Nanobody substitutions against a Roseivirga DUF4296 protein

The target is a DUF4296 domain-containing protein from Roseivirga: MKKVFLYVVVIIVFSCGKKEEGPADILSQEQMVSLLIDIREAEGKVATVTISKDSANIVYKELERRIFEKQQVDSALYQKSYDYYLLHTKKFIEITNVVIDSLKMRQQYLTSGRRSSK

The starting nanobody, numbered sequentially along its chain, is: QVQLQESGGGLVQAGGSLRLSCAASGRTSSILLVGWFRQAPGKEREFVAAILWDEGTTNYADSVKGRFTISRDNAKNTVYLQMNSLKPEDTAVYYCAAIVIDDDDDLYLYWGQGTQVTVSS

Predicted structure:
Amino acid sequence: MKKVFLYVVVIIVFSCGKKEEGPADILSQEQMVSLLIDIREAEGKVATVTISKDSANIVYKELERRIFEKQQVDSALYQKSYDYYLLHTKKFIEITNVVIDSLKMRQQYLTSGRRSSK
Amino acid sequence: QVQLQESGGGLVQAGGSLRLSCAASGRTSSILLVGWFRQAPGKEREFVAAILWDEGTTNYADSVKGRFTISRDNAKNTVYLQMNSLKPEDTAVYYCAAIVIDDDDDLYLYWGQGTQVTVSS
């Protein structure tokens, strides 16, 4: 009986005026998709120019910092939200599928743009 | 779009010191990171040290920690590698490399021509 956990949602509502850890205090699925697309793309870009593991880590951490700054997201909130969705498998799968599909579409677009269409 | 020129290599006795310079020119405002790499004869090129251009965060290979120091002078668009307590195994061609980021966050890698460092025992 998982219906008992609906009372946990009520607790979140009770904390109105003070944000607590829970669904209301985490990034939305849409925000997670946006961040993860940028993160996975940054990982891929680092791989294309990386000549050492040490340089890759430095470059990636700086790109990650810029992603969080650009999207105005706190890195601790991102990690908390990631951990939440990881425990909620259905939502995590939905997020991951959108991220994968979006990256595949970007890759197909770039490949089409490079190939001369005759 | 970025050109790199190394200097400061040469012959030095074990225990000695050298300072390498990497002068960057061209579109230097887009430089994200500058690193030093080295290649000894018959070996693969290996990482030595790197510095973030704007932030100044550094990283070093374990084999050079405590002996080598990377630094930058942004006014001169130059990165330095101070090499102290040199050992014969530090003998290599040293290359400067830059990672550049454009407005689309695409990354590009540029190499200098290399400078020889020879440490005699």
């Amino acid at each position: 009986m998982k219906k008992v956990f609906l009372y946990v949602v009520v607790i979140i509502v009770f904390s109105c005026g003070k944000k607590e850890e829970g669904p209301a205090d985490i990034l939305s699925q849409e925000q997670m998709v946006s961040l993860l697309i940028d993160i996975r793309e940054a990982e891929g870009k680092v791989a294309t120019v990386t000549i050492s593991k040490d340089s890759a880590n430095i470059v990636y951490k700086e790109l990650e910092r810029r992603i969080f700054e650009k999207q105005q997201v706190d890195s601790a909130l991102y990690q908390k939200s990631y951990d939440y969705y990881l425990l909620h498998t259905k939502k995590f799968i939905e997020i991951t599928n959108v991220v994968i599909d979006s990256l595949k579409m970007r890759q197909q677009y770039l490949t089409s743009g490079r190939r001369s269409s005759k | 779009q970025v050109q790199l020129q190394e200097s400061g290599g040469g012959l030095v006795q074990a225990g000695g010191s050298l300072r390498l310079s990497c002068a960057a020119s061209g579109r230097t405002s887009s430089i994200l990171l500058v690193g030093w790499f080295r290649q000894a004869p018959g070996k693969e090129r290996e990482f030595v040290a790197a510095i973030l251009w704007d932030e100044g965060t550094t990283n070093y290979a374990d084999s050079v920690k405590g002996r080598f120091t990377i630094s930058r002078d942004n006014a001169k668009n130059t990165v330095y590698l101070q090499m102290n307590s040199l050992k014969p195994e530090d003998t290599a061609v040293y290359y400067c490399a830059a990672i550049v980021i454009d407005d689309d966050d695409d990354l590009y890698l540029y190499w200098g021509q290399g400078t020889q460092v020879t440490v005699s025992s």

All structures and binding outcomes here are computed predictions, with no measurements behind them.

1. The first step makes L32F and D54P in the binder. Leu32, in CDR1, rests against target Glu62, while Asp54, in CDR2, has no stable partner. The pair is predicted to be neutral, so the starting design remains the incumbent, the best so far and the basis of the next step. Phe32 adds target Ile58 and Val59, but contacts lost elsewhere may offset this.

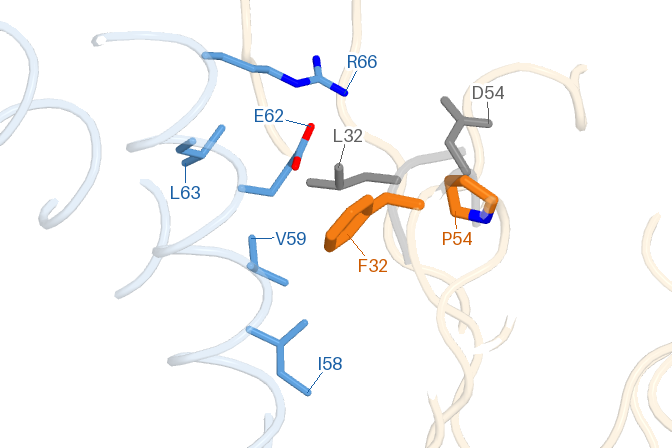
L32F and D54P with target Ile58, Val59 and Glu62; close-ups show old side chains in gray, new ones in orange and target residues in blue. The close-ups each come from a single predicted structure, whose polar contacts are dashed; the discussion ignores those that don't recur across predictions.

2. L32W replaces the same leucine, and D106Y replaces a CDR3 aspartate that forms a salt bridge with target Lys45. A large predicted loss follows, and neither is kept. The variant cannot be placed reliably on the target, so excess bulk and the missing charge pair are only possible causes.

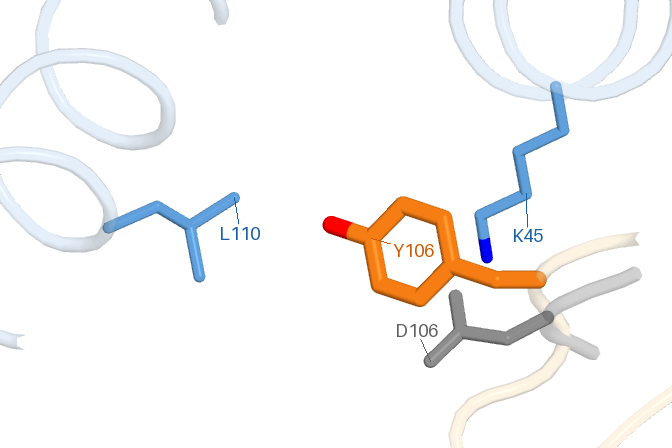
D106Y overlaid on the incumbent's pose, with target Lys45 and Leu110.

3. E55Y changes a CDR2 glutamate near the like-charged target Glu62, while D104E changes a CDR3 residue with a backbone hydrogen bond to target Lys45. The step is predicted to be deleterious and is dropped. Tyr55 meets target Glu62 and hydrogen-bonds to Arg65, and Glu104 retains the backbone bond. These contacts look favorable, but binder Leu109 leaves target Ile51, which may outweigh them.

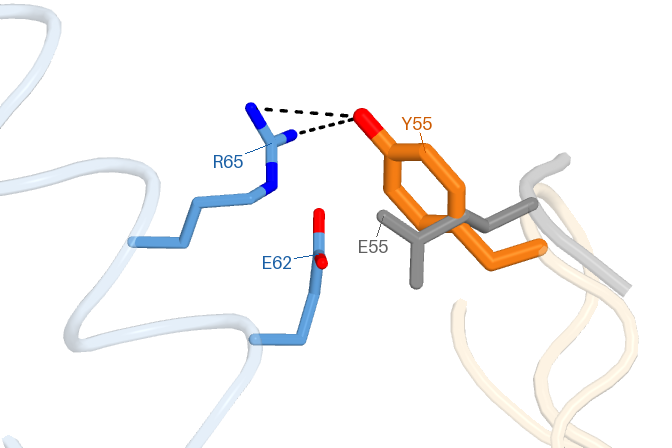
E55Y with target Glu62 and Arg65.

4. L32F and L33W enlarge two CDR1 leucines, the first touching target Glu62 and the second Ile58 and Val59. This is a predicted gain and becomes the incumbent. The binder shifts: Phe32 covers all three target residues, Trp33 hydrogen-bonds to target Ser55, and Ile101 reaches target Glu62, Leu63 and Arg66. The broad rings may fit this helix better. Step 1 suggests that Phe32 is insufficient alone, though neither substitution is isolated.

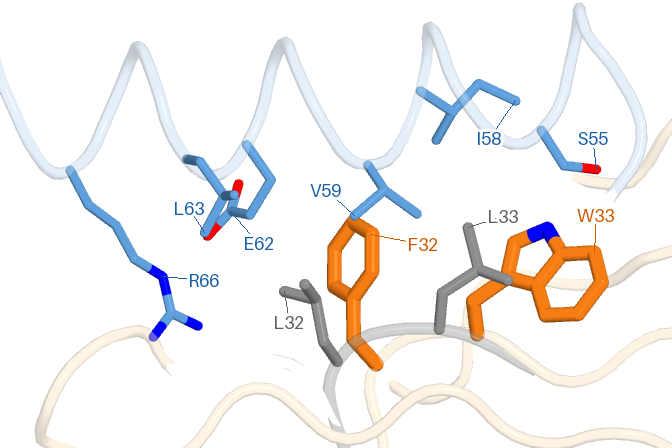
L32F and L33W with target Ser55, Ile58, Val59 and Glu62.

5. F32N replaces the ring lying over target Ile58, Val59 and Glu62, and D104T alters a residue that now only grazes target Lys45. The pair is predicted to be strongly deleterious, and the incumbent stands. Asn32 retains only Glu62, probably because a small polar amide covers hydrophobic side chains poorly.

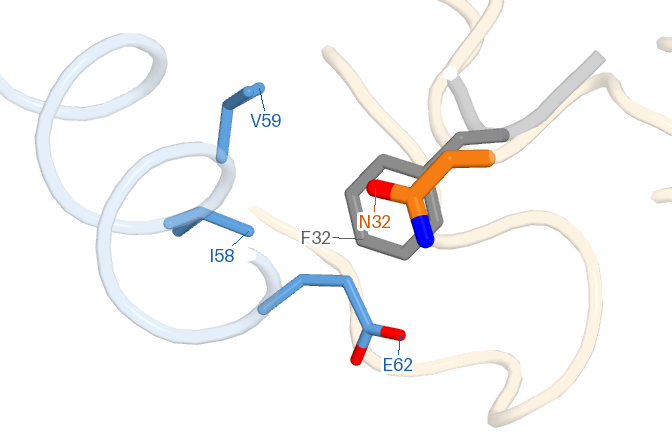
F32N with target Ile58, Val59 and Glu62.

6. I101Y, D102Y and Y108W all fall in CDR3. Ile101 sits against target Glu62, Leu63 and Arg66, while Asp102 and Tyr108 brush target Arg66 and Lys118, respectively. The result is a predicted loss, and none is retained. The binder moves, the new rings make little or no contact, and Trp33 loses its hydrogen bond. Tyrosine may fit poorly where isoleucine sat.

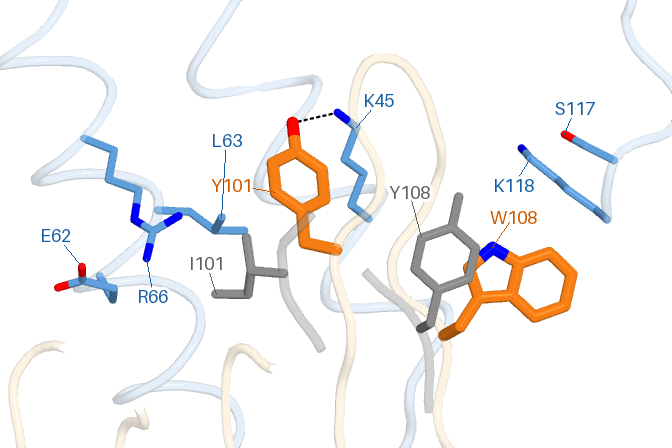
I101Y and Y108W with target Glu62, Leu63, Arg66 and Lys118.

7. F32L restores leucine at the position covering target Ile58, Val59 and Glu62. Its companion, D105G, replaces a CDR3 aspartate with salt bridges to target Arg66 and Lys70 and a backbone hydrogen bond to Lys45. The step is predicted to be neutral, leaving the incumbent in place. Both new residues make only glancing contact, but Trp33 settles onto target Ile51 and Val59, perhaps compensating.

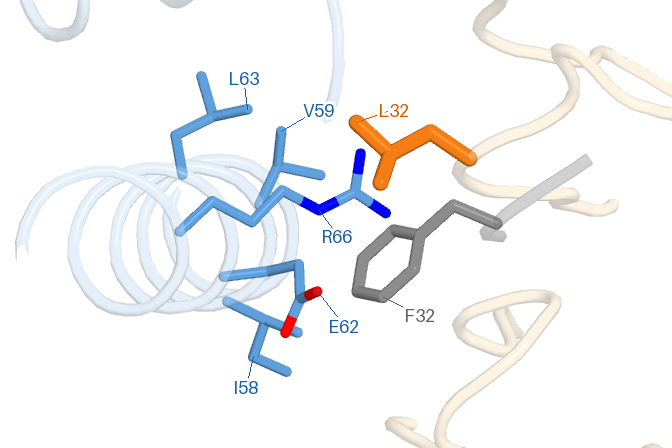
F32L with target Ile58, Val59, Glu62 and Leu63.

8. F32Y adds a hydroxyl to the ring over target Ile58, Val59 and Glu62, and I101F enlarges the residue against target Glu62, Leu63 and Arg66. The predicted loss is large, so both are discarded. Phe101 adds Val59, but Tyr32 holds only Glu62. The rings may compete for space, or the hydroxyl may be costly to bury.

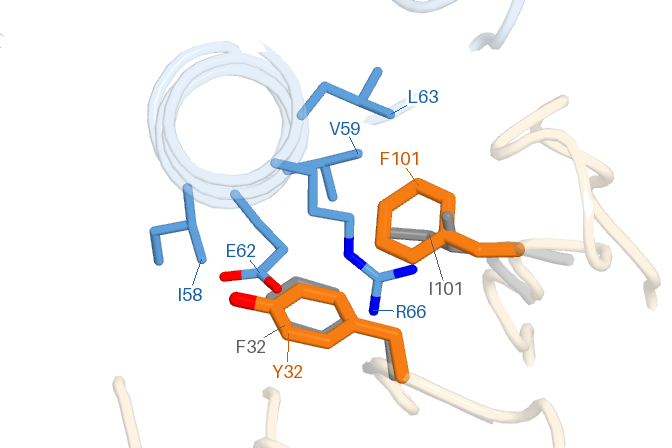
I101F and F32Y with target Val59, Glu62, Leu63 and Arg66.

9. Next come I99D, D103S and D104T in CDR3. Ile99 contacts target Ile51, while the aspartates skim target Lys70 and Lys45, respectively. This set is predicted to be strongly deleterious and is set aside. No dependable complex emerges, although placing a charge beside hydrophobic Ile51 is a plausible cost.

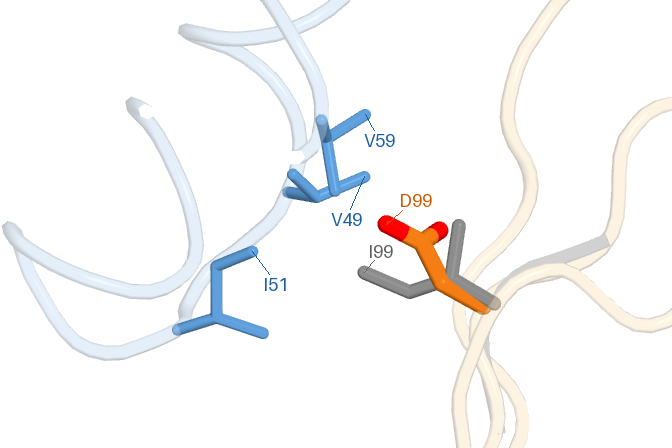
I99D overlaid on the incumbent's pose, with target Val49, Ile51 and Val59.

10. F32R puts a positive charge where phenylalanine meets target Ile58, Val59 and Glu62, and D103E lengthens a residue lightly touching target Lys70. With a large predicted loss, the incumbent is unchanged. The binding geometry is uncertain, but any attraction to Glu62 presumably fails to repay the loss of nonpolar packing.

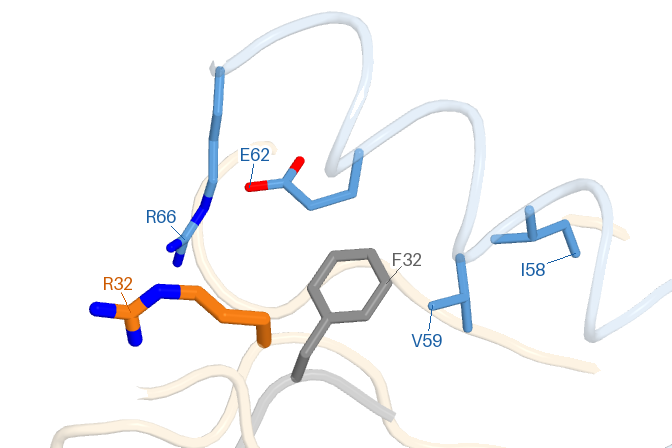
F32R with target Ile58, Val59, Glu62 and Arg66.

11. I99V trims the residue on target Ile51, and D105L replaces the aspartate paired with target Arg66 and Lys70. Together they are predicted to be beneficial and are carried forward. Val99 meets target Val59, while Trp33 picks up Ile51. Leu105 keeps the backbone bond to target Lys45 and lies against Arg66 and Ile67. Nonpolar packing may make up for the salt bridges, which often contribute little when exposed to water.

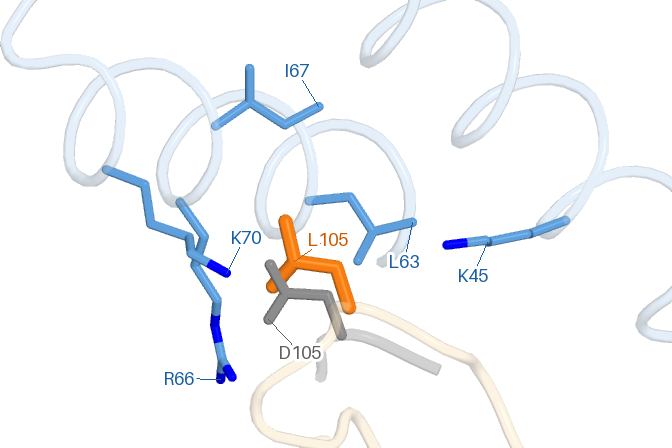
D105L with target Lys45, Arg66, Ile67 and Lys70.

12. This step combines F32D, D103E and L107K. Phe32 covers the target helix around Val59, Asp103 has a backbone hydrogen bond to target Lys70, and Leu107, in CDR3, nestles among target Lys45, Val46, Val49, Val59 and Leu63. The outcome is a large predicted loss, and nothing is kept. There is no trustworthy structure, but charges at two largely hydrophobic sites are a likely cause.

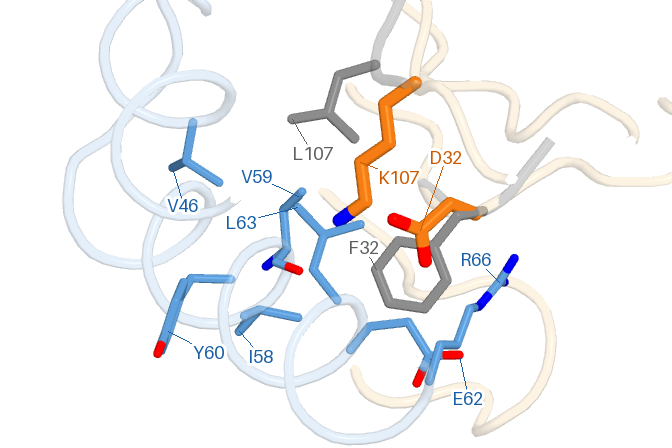
L107K and F32D overlaid on the incumbent's pose, with target Val46, Ile58, Val59 and Leu63.

13. D54P and E55R replace two CDR2 acids that currently have no lasting target contact. They are predicted to be strongly deleterious, and the incumbent stays. Neither new residue engages the target, while binder Val99 and Leu109 lose target Val59 and Ile51, respectively. These changes do not readily explain the size of the effect.

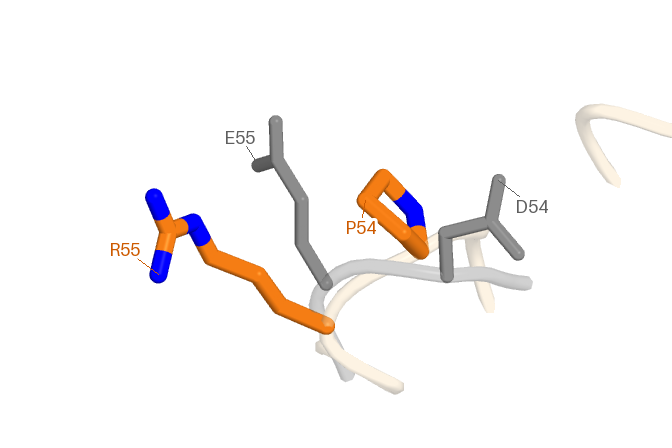
E55R and D54P, with no target residue near enough to draw.

14. D54P and E55R are applied to the same unengaged acids, now with L105G, which removes the side chain on target Arg66 and Ile67. The trio gives a predicted gain and becomes the incumbent. Pro54 and Arg55 reach target Glu62, with Arg55 also against the like-charged Arg65. Gly105 just grazes target Lys45, and Phe32 trades target Ile58 for Leu63 and Arg66. Only L105G separates this from step 13, so glycine makes the difference in this background, perhaps by letting CDR3 relax so that CDR2 can approach.

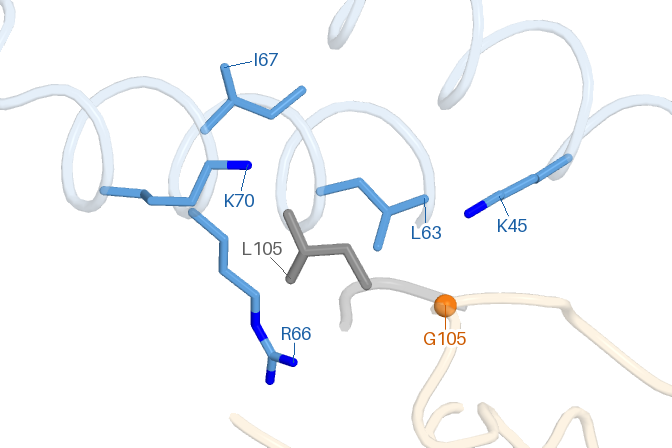
L105G with target Lys45, Arg66 and Ile67.

15. A50G shortens a CDR2 residue in faint contact with target Ser55, and L107Y replaces the leucine on target Val46 and Val49. A large predicted loss leaves the incumbent as it is. Tyr107 touches target Lys45, Val46 and Leu63 but loses Val49, and binder Asp104 and Asp106 lose their bonds to Lys45. The larger ring may disturb that polar network.

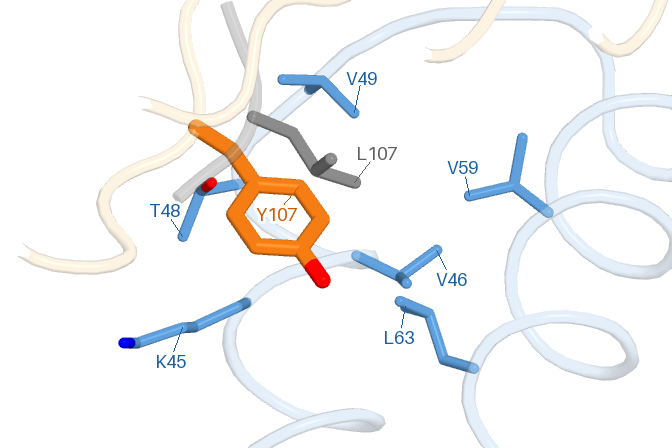
L107Y with target Lys45, Val46, Val49 and Leu63.

16. D106Y, L107M and Y108N alter consecutive CDR3 residues. Asp106 pairs with target Lys45, Leu107 rests on target Val46 and Val49, and Tyr108 brushes Val49. The combination is predicted to be strongly deleterious and is not adopted. No reliable placement results. As in step 2, removing the salt bridge is a reasonable suspect, but it is never tested alone.

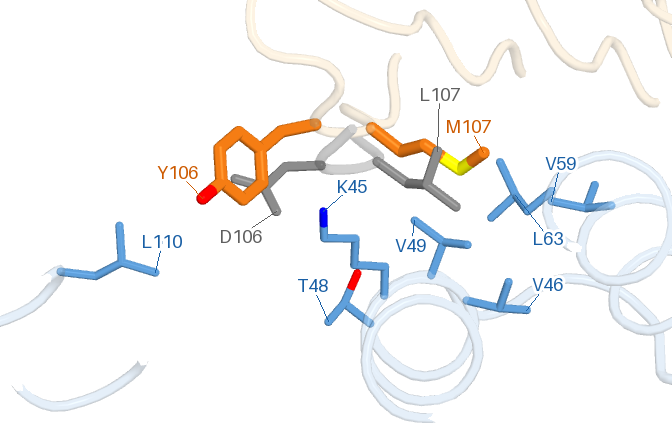
L107M and D106Y overlaid on the incumbent's pose, with target Lys45, Val46 and Val49.

17. F32A removes the ring spanning target Val59, Glu62, Leu63 and Arg66, and G105A adds a methyl group to the residue skimming target Lys45. This brings a large predicted loss, and the incumbent holds. The complex is too uncertain to read, though alanine probably cannot fill the ring's place and may also restrict CDR3 at position 105.

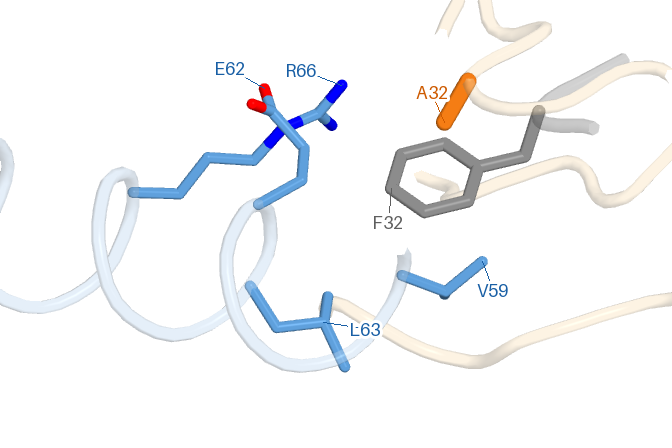
F32A with target Val59, Glu62, Leu63 and Arg66.

The best design overall comes from step 14. It carries L32F, L33W, D54P, E55R, I99V and D105G, and shows a large predicted gain over the start, with a confidently modelled interface.

Its sequence is: QVQLQESGGGLVQAGGSLRLSCAASGRTSSIFWVGWFRQAPGKEREFVAAILWPRGTTNYADSVKGRFTISRDNAKNTVYLQMNSLKPEDTAVYYCAAVVIDDDGDLYLYWGQGTQVTVSS

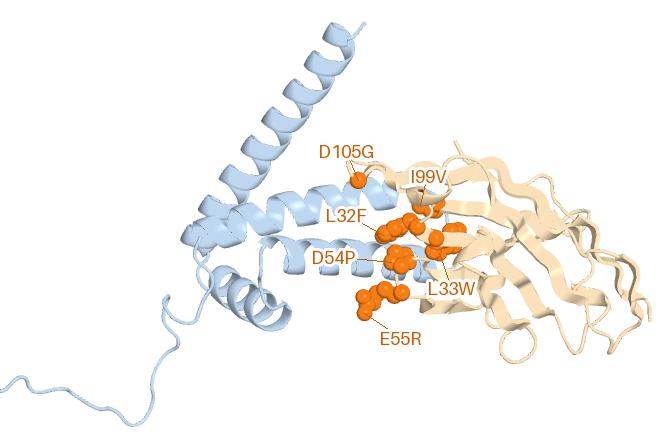
The final complex, with the target in pale blue, the binder in pale orange and side chains that differ from the start as orange spheres.

The predictions favor a binder that covers the target's hydrophobic residues from Val46 to Leu63. Binder position 32 suits a nonpolar side chain of moderate size: phenylalanine is retained and leucine appears tolerated. Beside it, tryptophan at 33 spans target Ile51, Ser55 and Val59. Binder Leu107 and Leu109 cover target Val46, Val49 and Ile51, framework Phe37 and Phe47 meet the target loop at Ile51 and Ser52, and binder Leu52 lies along the following helix.

Around this core, the favored design keeps Asp106 and the backbone bond from position 104 directed at target Lys45, with Asn59 hydrogen-bonded to target Ser55. Binder Pro54 and Arg55 are favored together with Gly105, but not with Leu105.

The predictions argue against tiny, polar, charged or bulkier residues at binder position 32, charges at 99 or 107, aromatic rings at 101 or 107, and loss of the acid at 106. Each of these warnings is inferred from substitutions made in combination.